The target is a HypC/HybG/HupF family hydrogenase formation chaperone.

Target sequence: MCLAIPGKIINIIGGKATVEYSGESRTAKIVTGHYKIGDYVIVQAGLVIEKVPQKQVRLWKNFLKSTAL

Starting nanobody, numbered sequentially: EVQLVESGGGLVQAGGSLRLFCAASGFPDGFFIWAWLRQAPGKRREWVADILDESDIEYADSVKDRFTISRDNAKNTVSLQMNSLKPEDTAIYFCARLDLFFTARGGRVVRGTLYWGQGTQVTVSS

Predicted starting complex, target first:
Amino acid sequence: MCLAIPGKIINIIGGKATVEYSGESRTAKIVTGHYKIGDYVIVQAGLVIEKVPQKQVRLWKNFLKSTAL
Amino acid sequence: EVQLVESGGGLVQAGGSLRLFCAASGFPDGFFIWAWLRQAPGKRREWVADILDESDIEYADSVKDRFTISRDNAKNTVSLQMNSLKPEDTAIYFCARLDLFFTARGGRVVRGTLYWGQGTQVTVSS
């Protein structure tokens, strides 16, 4: 199973997203789907593949809030 | 070796301010959420605030409008500005980092790993 690091869309111009990571930004092409600035996305082979599921991220944040050990 | 190191704790009078810092080292690039938690004497550890980015910040009701969490990606740090401190804010404050790992296909979260530091003492005298 391959793991991926999501990046944040900080700009979209002409069907291309600028995607920000911890150490750099990279350009990725948007071929299908709807994306906006602020979305966290998975990029493969220069293409935006999909959004990070916000519901799953929220569940993990709720876990953090409820199990503060 | 991954490491979180807190600093900035101390003794302060009620109504005063302190700024806590936490620096991370040894972490690879990733998707993660910073948090501050605290443990008062005789109490369970409680969540105080978390931040994913400037648009995704949450606070516990007890500290809202008094505390401000912020992060510096270039320095790999998170900070907590604490204003209008009260004796009930007395606690050991822990920096925490929740790293989330996603599949390359499907974008699903396959793992979350919680890291935290040793804590820094904050004491608010009346």

All structures and binding effects here are computed, not measured, and may be mistaken.

Changing the binder's Glu58 to Asp in CDR2 and Arg108 to Gly in CDR3 left predicted binding about the same, so the start remained the incumbent. The shorter acid still formed salt bridges with target Lys61 and Lys65. Arg108 had only grazed target Gln56, suggesting there was little to lose there.

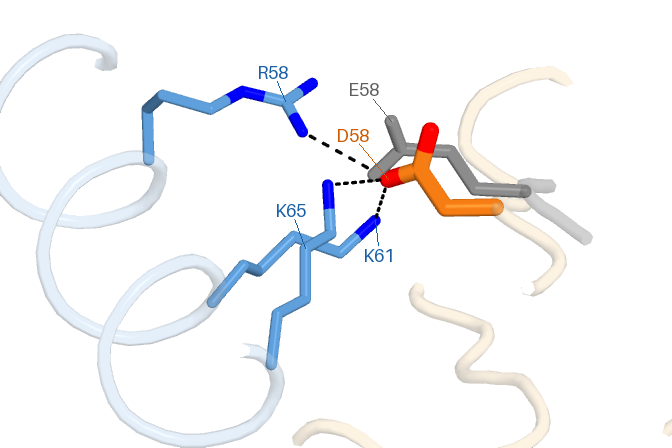
Glu58 to Asp near target Arg58, Lys61 and Lys65, with the old side chain gray, the new one orange and target residues blue. These views use one predicted model apiece and draw its polar contacts as dashes; the text follows the consensus of the predictions, so the two can differ.

Asp50 to Lys in CDR2, with Ala104 to Phe in CDR3, was expected to hurt binding badly. Asp50 had paired with target Lys61, while Ala104 lay against target Cys2, their backbones hydrogen-bonded. The variant could not be placed reliably on the target, so charge repulsion at 50 and crowding at 104 are only possible explanations.

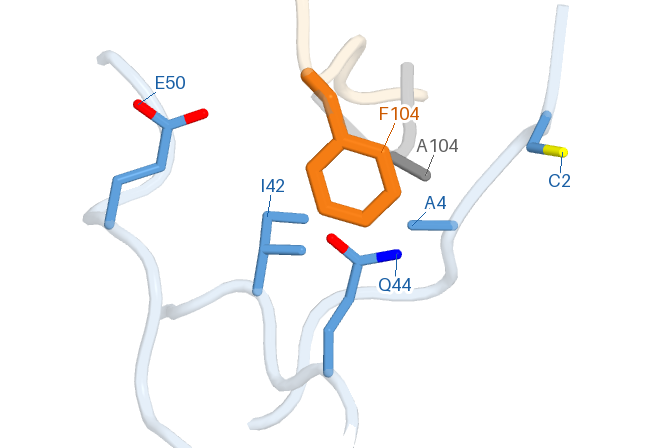
Ala104 to Phe, overlaid on the earlier design's pose, near target Cys2, Ala4, Ile42, Gln44 and Glu50.

Arg108 to Gln made no real difference to predicted binding. Glutamine only skimmed target Pro53 and Gln56, staying as peripheral as arginine had been. The binder's Gly106 lost its backbone hydrogen bond to target Glu50 without evident cost.

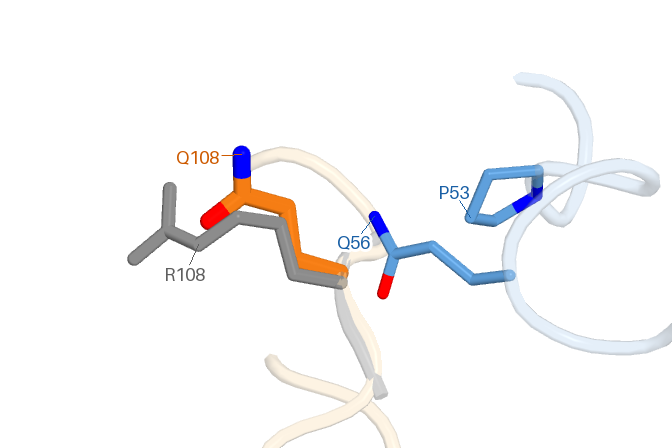
Arg108 to Gln beside target Pro53 and Gln56.

With Arg111 to Lys in CDR3, predicted binding was essentially unchanged. Arginine had brushed target Leu3 and Trp60, and lysine brushed only Trp60. Keeping the charge at such a marginal position probably disturbed little.

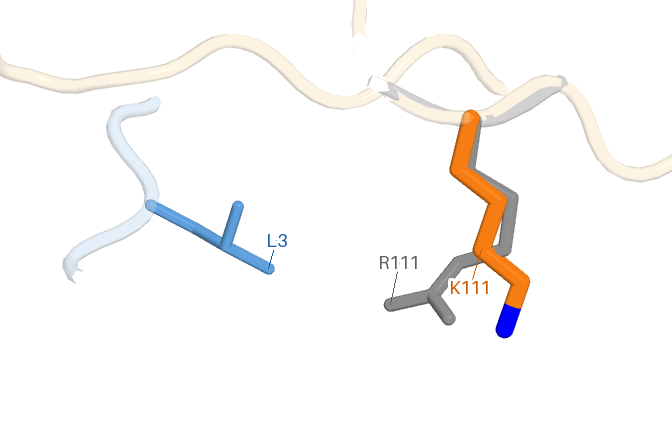
Arg111 to Lys near target Leu3.

Phe102 to Glu in CDR3 reduced predicted binding. The ring had rested on target Pro6 and Val52, and its backbone had hydrogen-bonded to that of target Ala4. Glutamate gave up both the packing and the bond, plausibly because a carboxylate is costly to pull out of water onto a nonpolar patch.

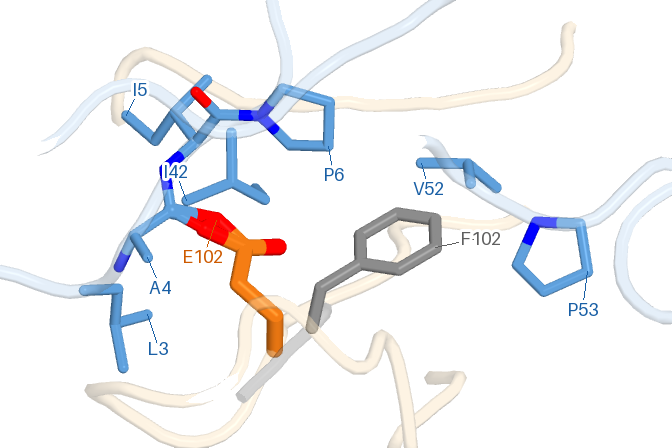
Phe102 to Glu among target Leu3, Ala4, Pro6, Ile42 and Val52.

Glu58 to Asp, with Phe101 to Leu in CDR3, improved predicted binding, and this variant became the incumbent. Asp58 kept the salt bridges to target Lys61 and Lys65 and added one to target Arg58, while Leu101 took over the ring's nonpolar contact with target Leu3. Asp58 had brought no gain alongside Gly108, and Leu101 was never tried alone, so the credit belongs to the pair.

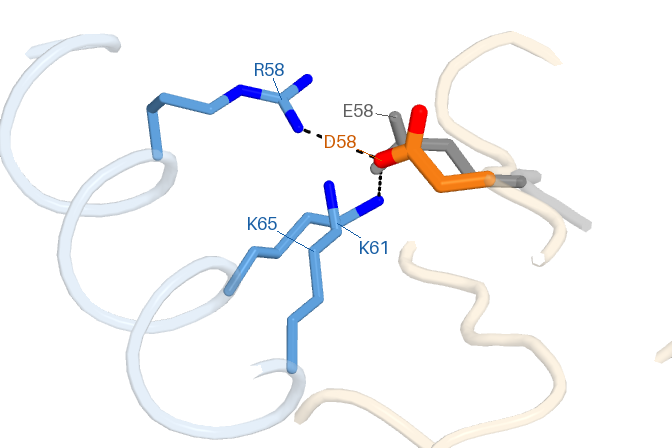
Glu58 to Asp facing target Arg58, Lys61 and Lys65.

Asp29 to Ser in CDR1 was predicted to be roughly neutral and was not kept. Packing against target Ser22 gave way to a hydrogen bond with it, which suggests this spot did not need a charge.

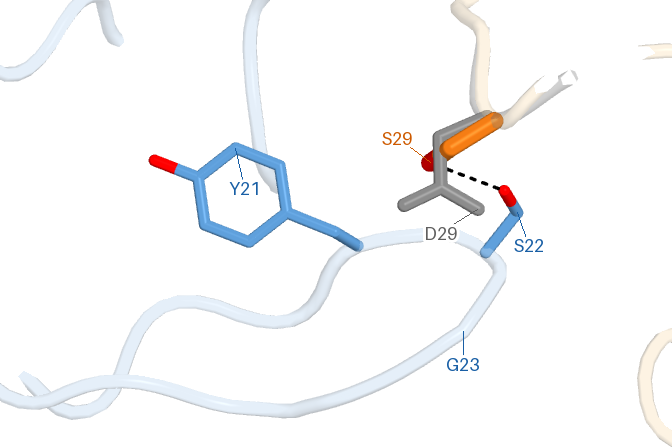
Asp29 to Ser beside target Tyr21, Ser22 and Gly23.

Combining Asp58 to Trp with Val109 to Tyr in CDR3 sharply reduced predicted binding. Trp58 leaned on target Lys65 but could not replace the acid's salt bridges. Tyr109 lost valine's backbone hydrogen bond to target Gln56 and its packing on target Trp60. The whole binder shifted, perhaps to accommodate the larger rings, and either mutation could have been responsible.

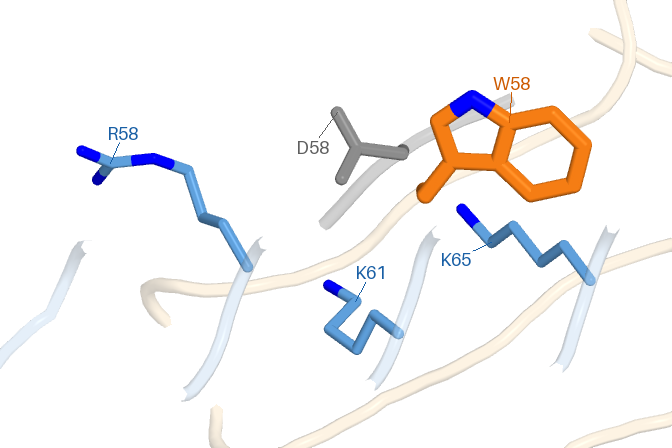
Asp58 to Trp near target Arg58, Lys61 and Lys65.

Asp50 to Arg together with Phe102 to Ser was expected to hurt greatly. Arg50 traded the salt bridge with target Lys61 for a hydrogen bond to its backbone, and brought positive charge close to target Lys65. Ser102 preserved the backbone bond to target Ala4 and contact with Pro6, but no longer packed against Val52. Repulsion and poorer nonpolar coverage may both have contributed.

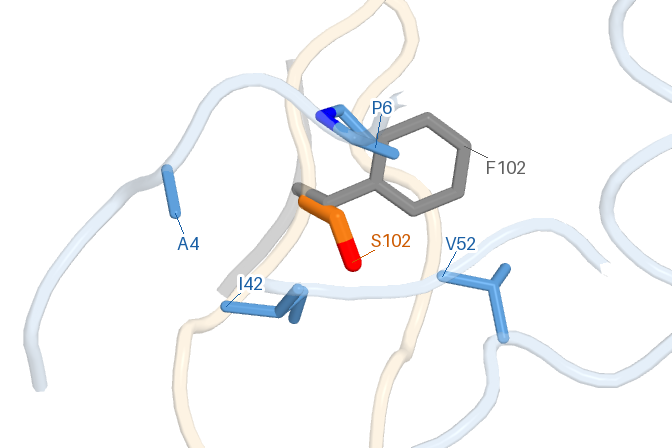
Phe102 to Ser with target Ala4, Pro6, Ile42 and Val52.

For Ile33 to Gln in CDR1 plus Leu52 to Trp in CDR2, predicted binding fell steeply. Gln33 still lay against target Lys61 and Leu64, but Trp52 met target Val57 and Lys61 instead of leucine's partner, Tyr40. Salt bridges from binder Asp50 to target Lys61 and from binder Glu54 to target Lys8 disappeared, so the pair may have disrupted the surrounding charge network.

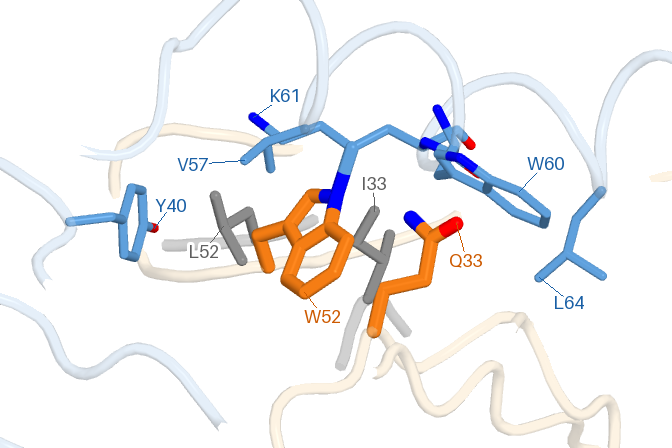
Ile33 to Gln and Leu52 to Trp among target Tyr40, Val57, Trp60, Lys61 and Leu64.

Gly112 to Ala in CDR3 was expected to help, and it joined the incumbent. Glycine had scarcely reached Trp60 on the target's helix, whereas alanine packed against it. The added methyl group probably filled a small gap beside the indole ring.

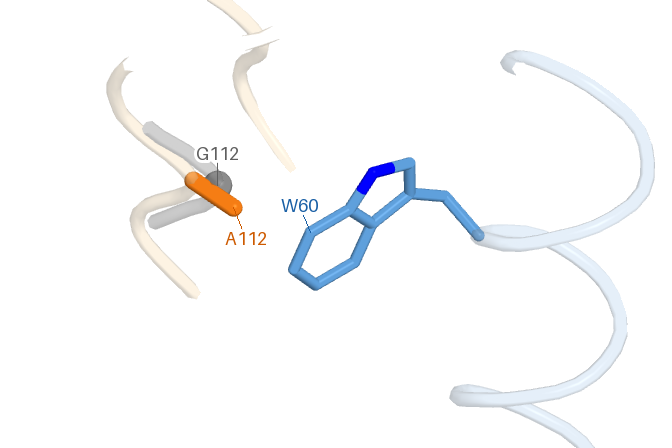
Gly112 to Ala next to target Trp60.

Val109 to Met reduced predicted binding. Methionine still contacted target Trp60, but the backbone hydrogen bond to target Gln56 was lost, as it had been with tyrosine. Compact, branched valine may hold the loop in a shape that favors this bond.

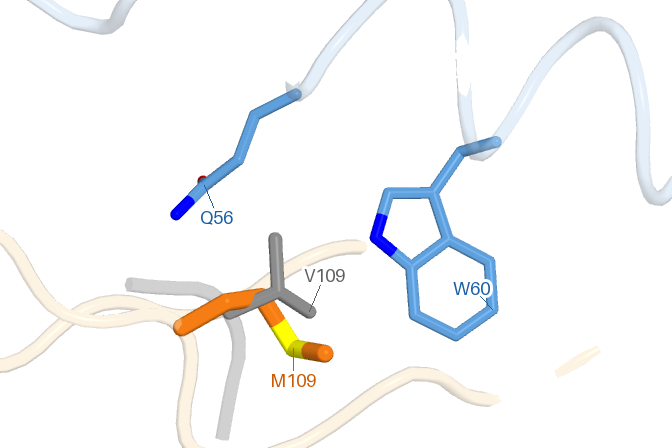
Val109 to Met beside target Gln56 and Trp60.

Gly107 to Ala in CDR3 improved predicted binding and was carried forward. Glycine's light contacts with target Ile42, Pro53 and Gln56 spread to include Glu50, Lys51 and Val52. None was firm enough to explain the gain clearly, though alanine may have steadied the loop by restricting its backbone.

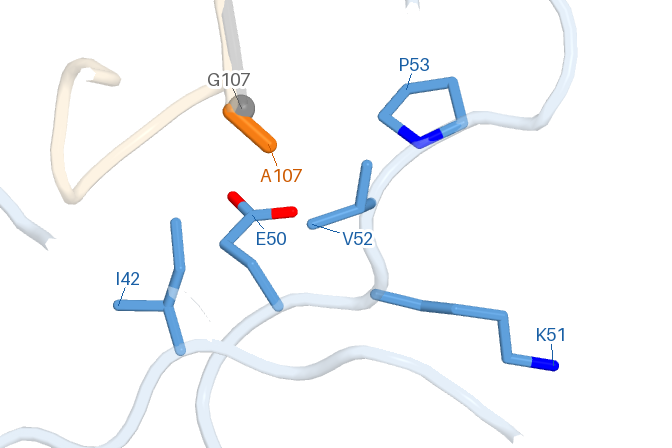
Gly107 to Ala near target Ile42, Glu50, Lys51, Val52 and Pro53.

Gly106 to Tyr in CDR3 left predicted binding much as it was, and the incumbent stood. Both residues hydrogen-bonded to target Glu50 through the backbone, so the side chain apparently mattered little.

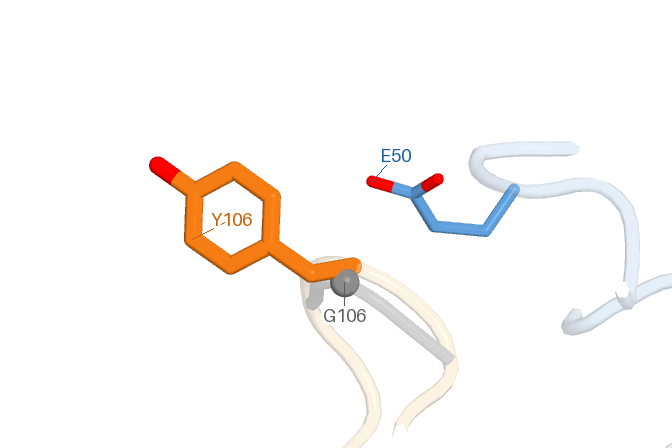
Gly106 to Tyr beside target Glu50.

Phe31 to Gly in CDR1 caused a large drop in predicted binding. The ring had covered target Pro6 and Tyr40, and glycine made no lasting contact with the target. The binder's Phe32 picked up contact with Pro6, but that seemingly could not make up for the missing aromatic surface.

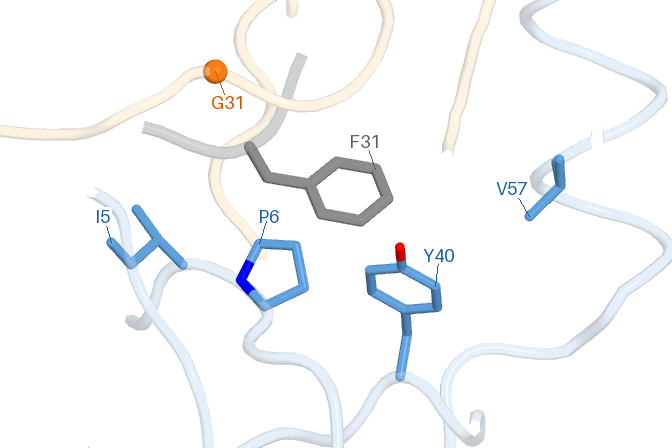
Phe31 to Gly with target Ile5, Pro6, Tyr40 and Val57.

Ala107 to Asp was expected to hurt severely. Of alanine's light contacts, only those with target Pro53 and Gln56 remained, and binder Gly106 lost its bond to target Glu50. That bond had been dispensable earlier, so the likelier problem was placing an acid near the target's acidic Glu50 and nonpolar Ile42 and Val52.

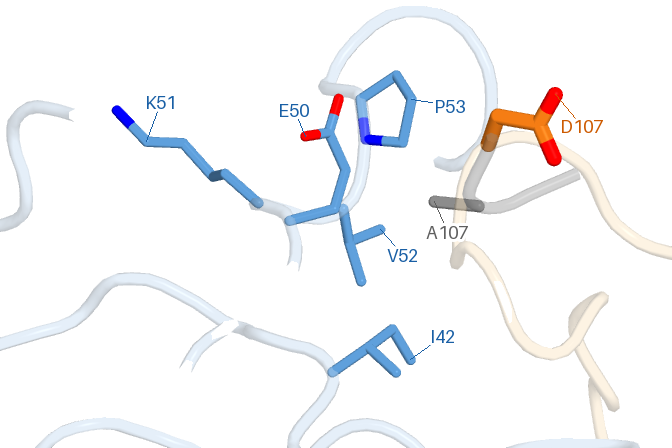
Ala107 to Asp near target Ile42, Glu50, Lys51, Val52 and Pro53.

With Phe102 to Asn, predicted binding was reduced. Asparagine retained the backbone bond to target Ala4 and packing on Pro6, but lost Val52. As with glutamate and serine, a polar side chain seemed a poor substitute for the ring, even with the backbone pairing intact.

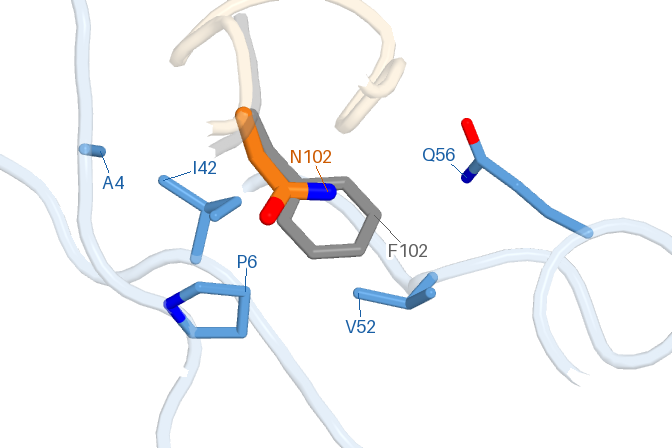
Phe102 to Asn among target Ala4, Pro6, Ile42, Val52 and Gln56.

The best design overall carried Glu58 to Asp, Phe101 to Leu, Gly107 to Ala and Gly112 to Ala. Its predicted binding was greatly improved over the start, and its interface was modelled with confidence.

Final sequence: EVQLVESGGGLVQAGGSLRLFCAASGFPDGFFIWAWLRQAPGKRREWVADILDESDIDYADSVKDRFTISRDNAKNTVSLQMNSLKPEDTAIYFCARLDLLFTARGARVVRATLYWGQGTQVTVSS

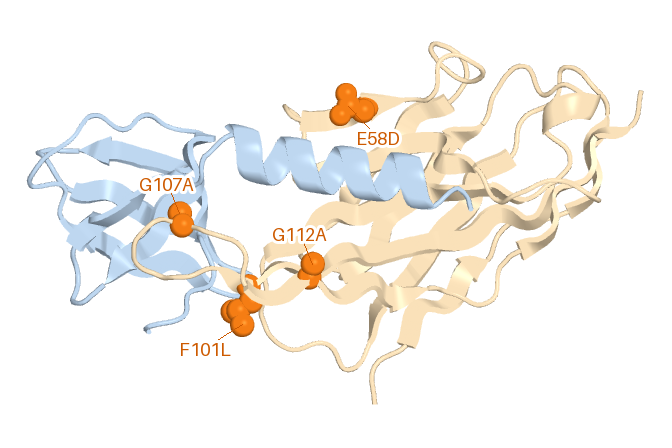
The final complex, with the target pale blue, the binder pale orange and side chains that differ from the start as orange spheres.

Against this target, the predictions favor an acidic CDR2. Binder Asp50, Asp56 and Asp58 faced the basic side of the target's helix around Arg58 and Lys61, while binder Asp53 and Glu54 paired with target Lys8. They also favor aromatic rings at binder positions 31 and 102, covering target Pro6, Tyr40 and Val52.

Elsewhere in CDR3, modest nonpolar side chains fared best: Leu101 on target Leu3, Val109 and Ala112 on target Trp60, and Ala107 near target Val52. The loop's backbone bonds to target Cys2, Ala4 and Gln56 look worth preserving. Binder positions 29, 106, 108 and 111 tolerated the substitutions tried.

The predictions argue against removing the ring at 31 or 102, putting an acid at 107, or lengthening the side chain at 109. Positive charge at 50, glutamine at 33 and large aromatics at 52, 58 or 104 also look risky, although those appeared only in paired mutations.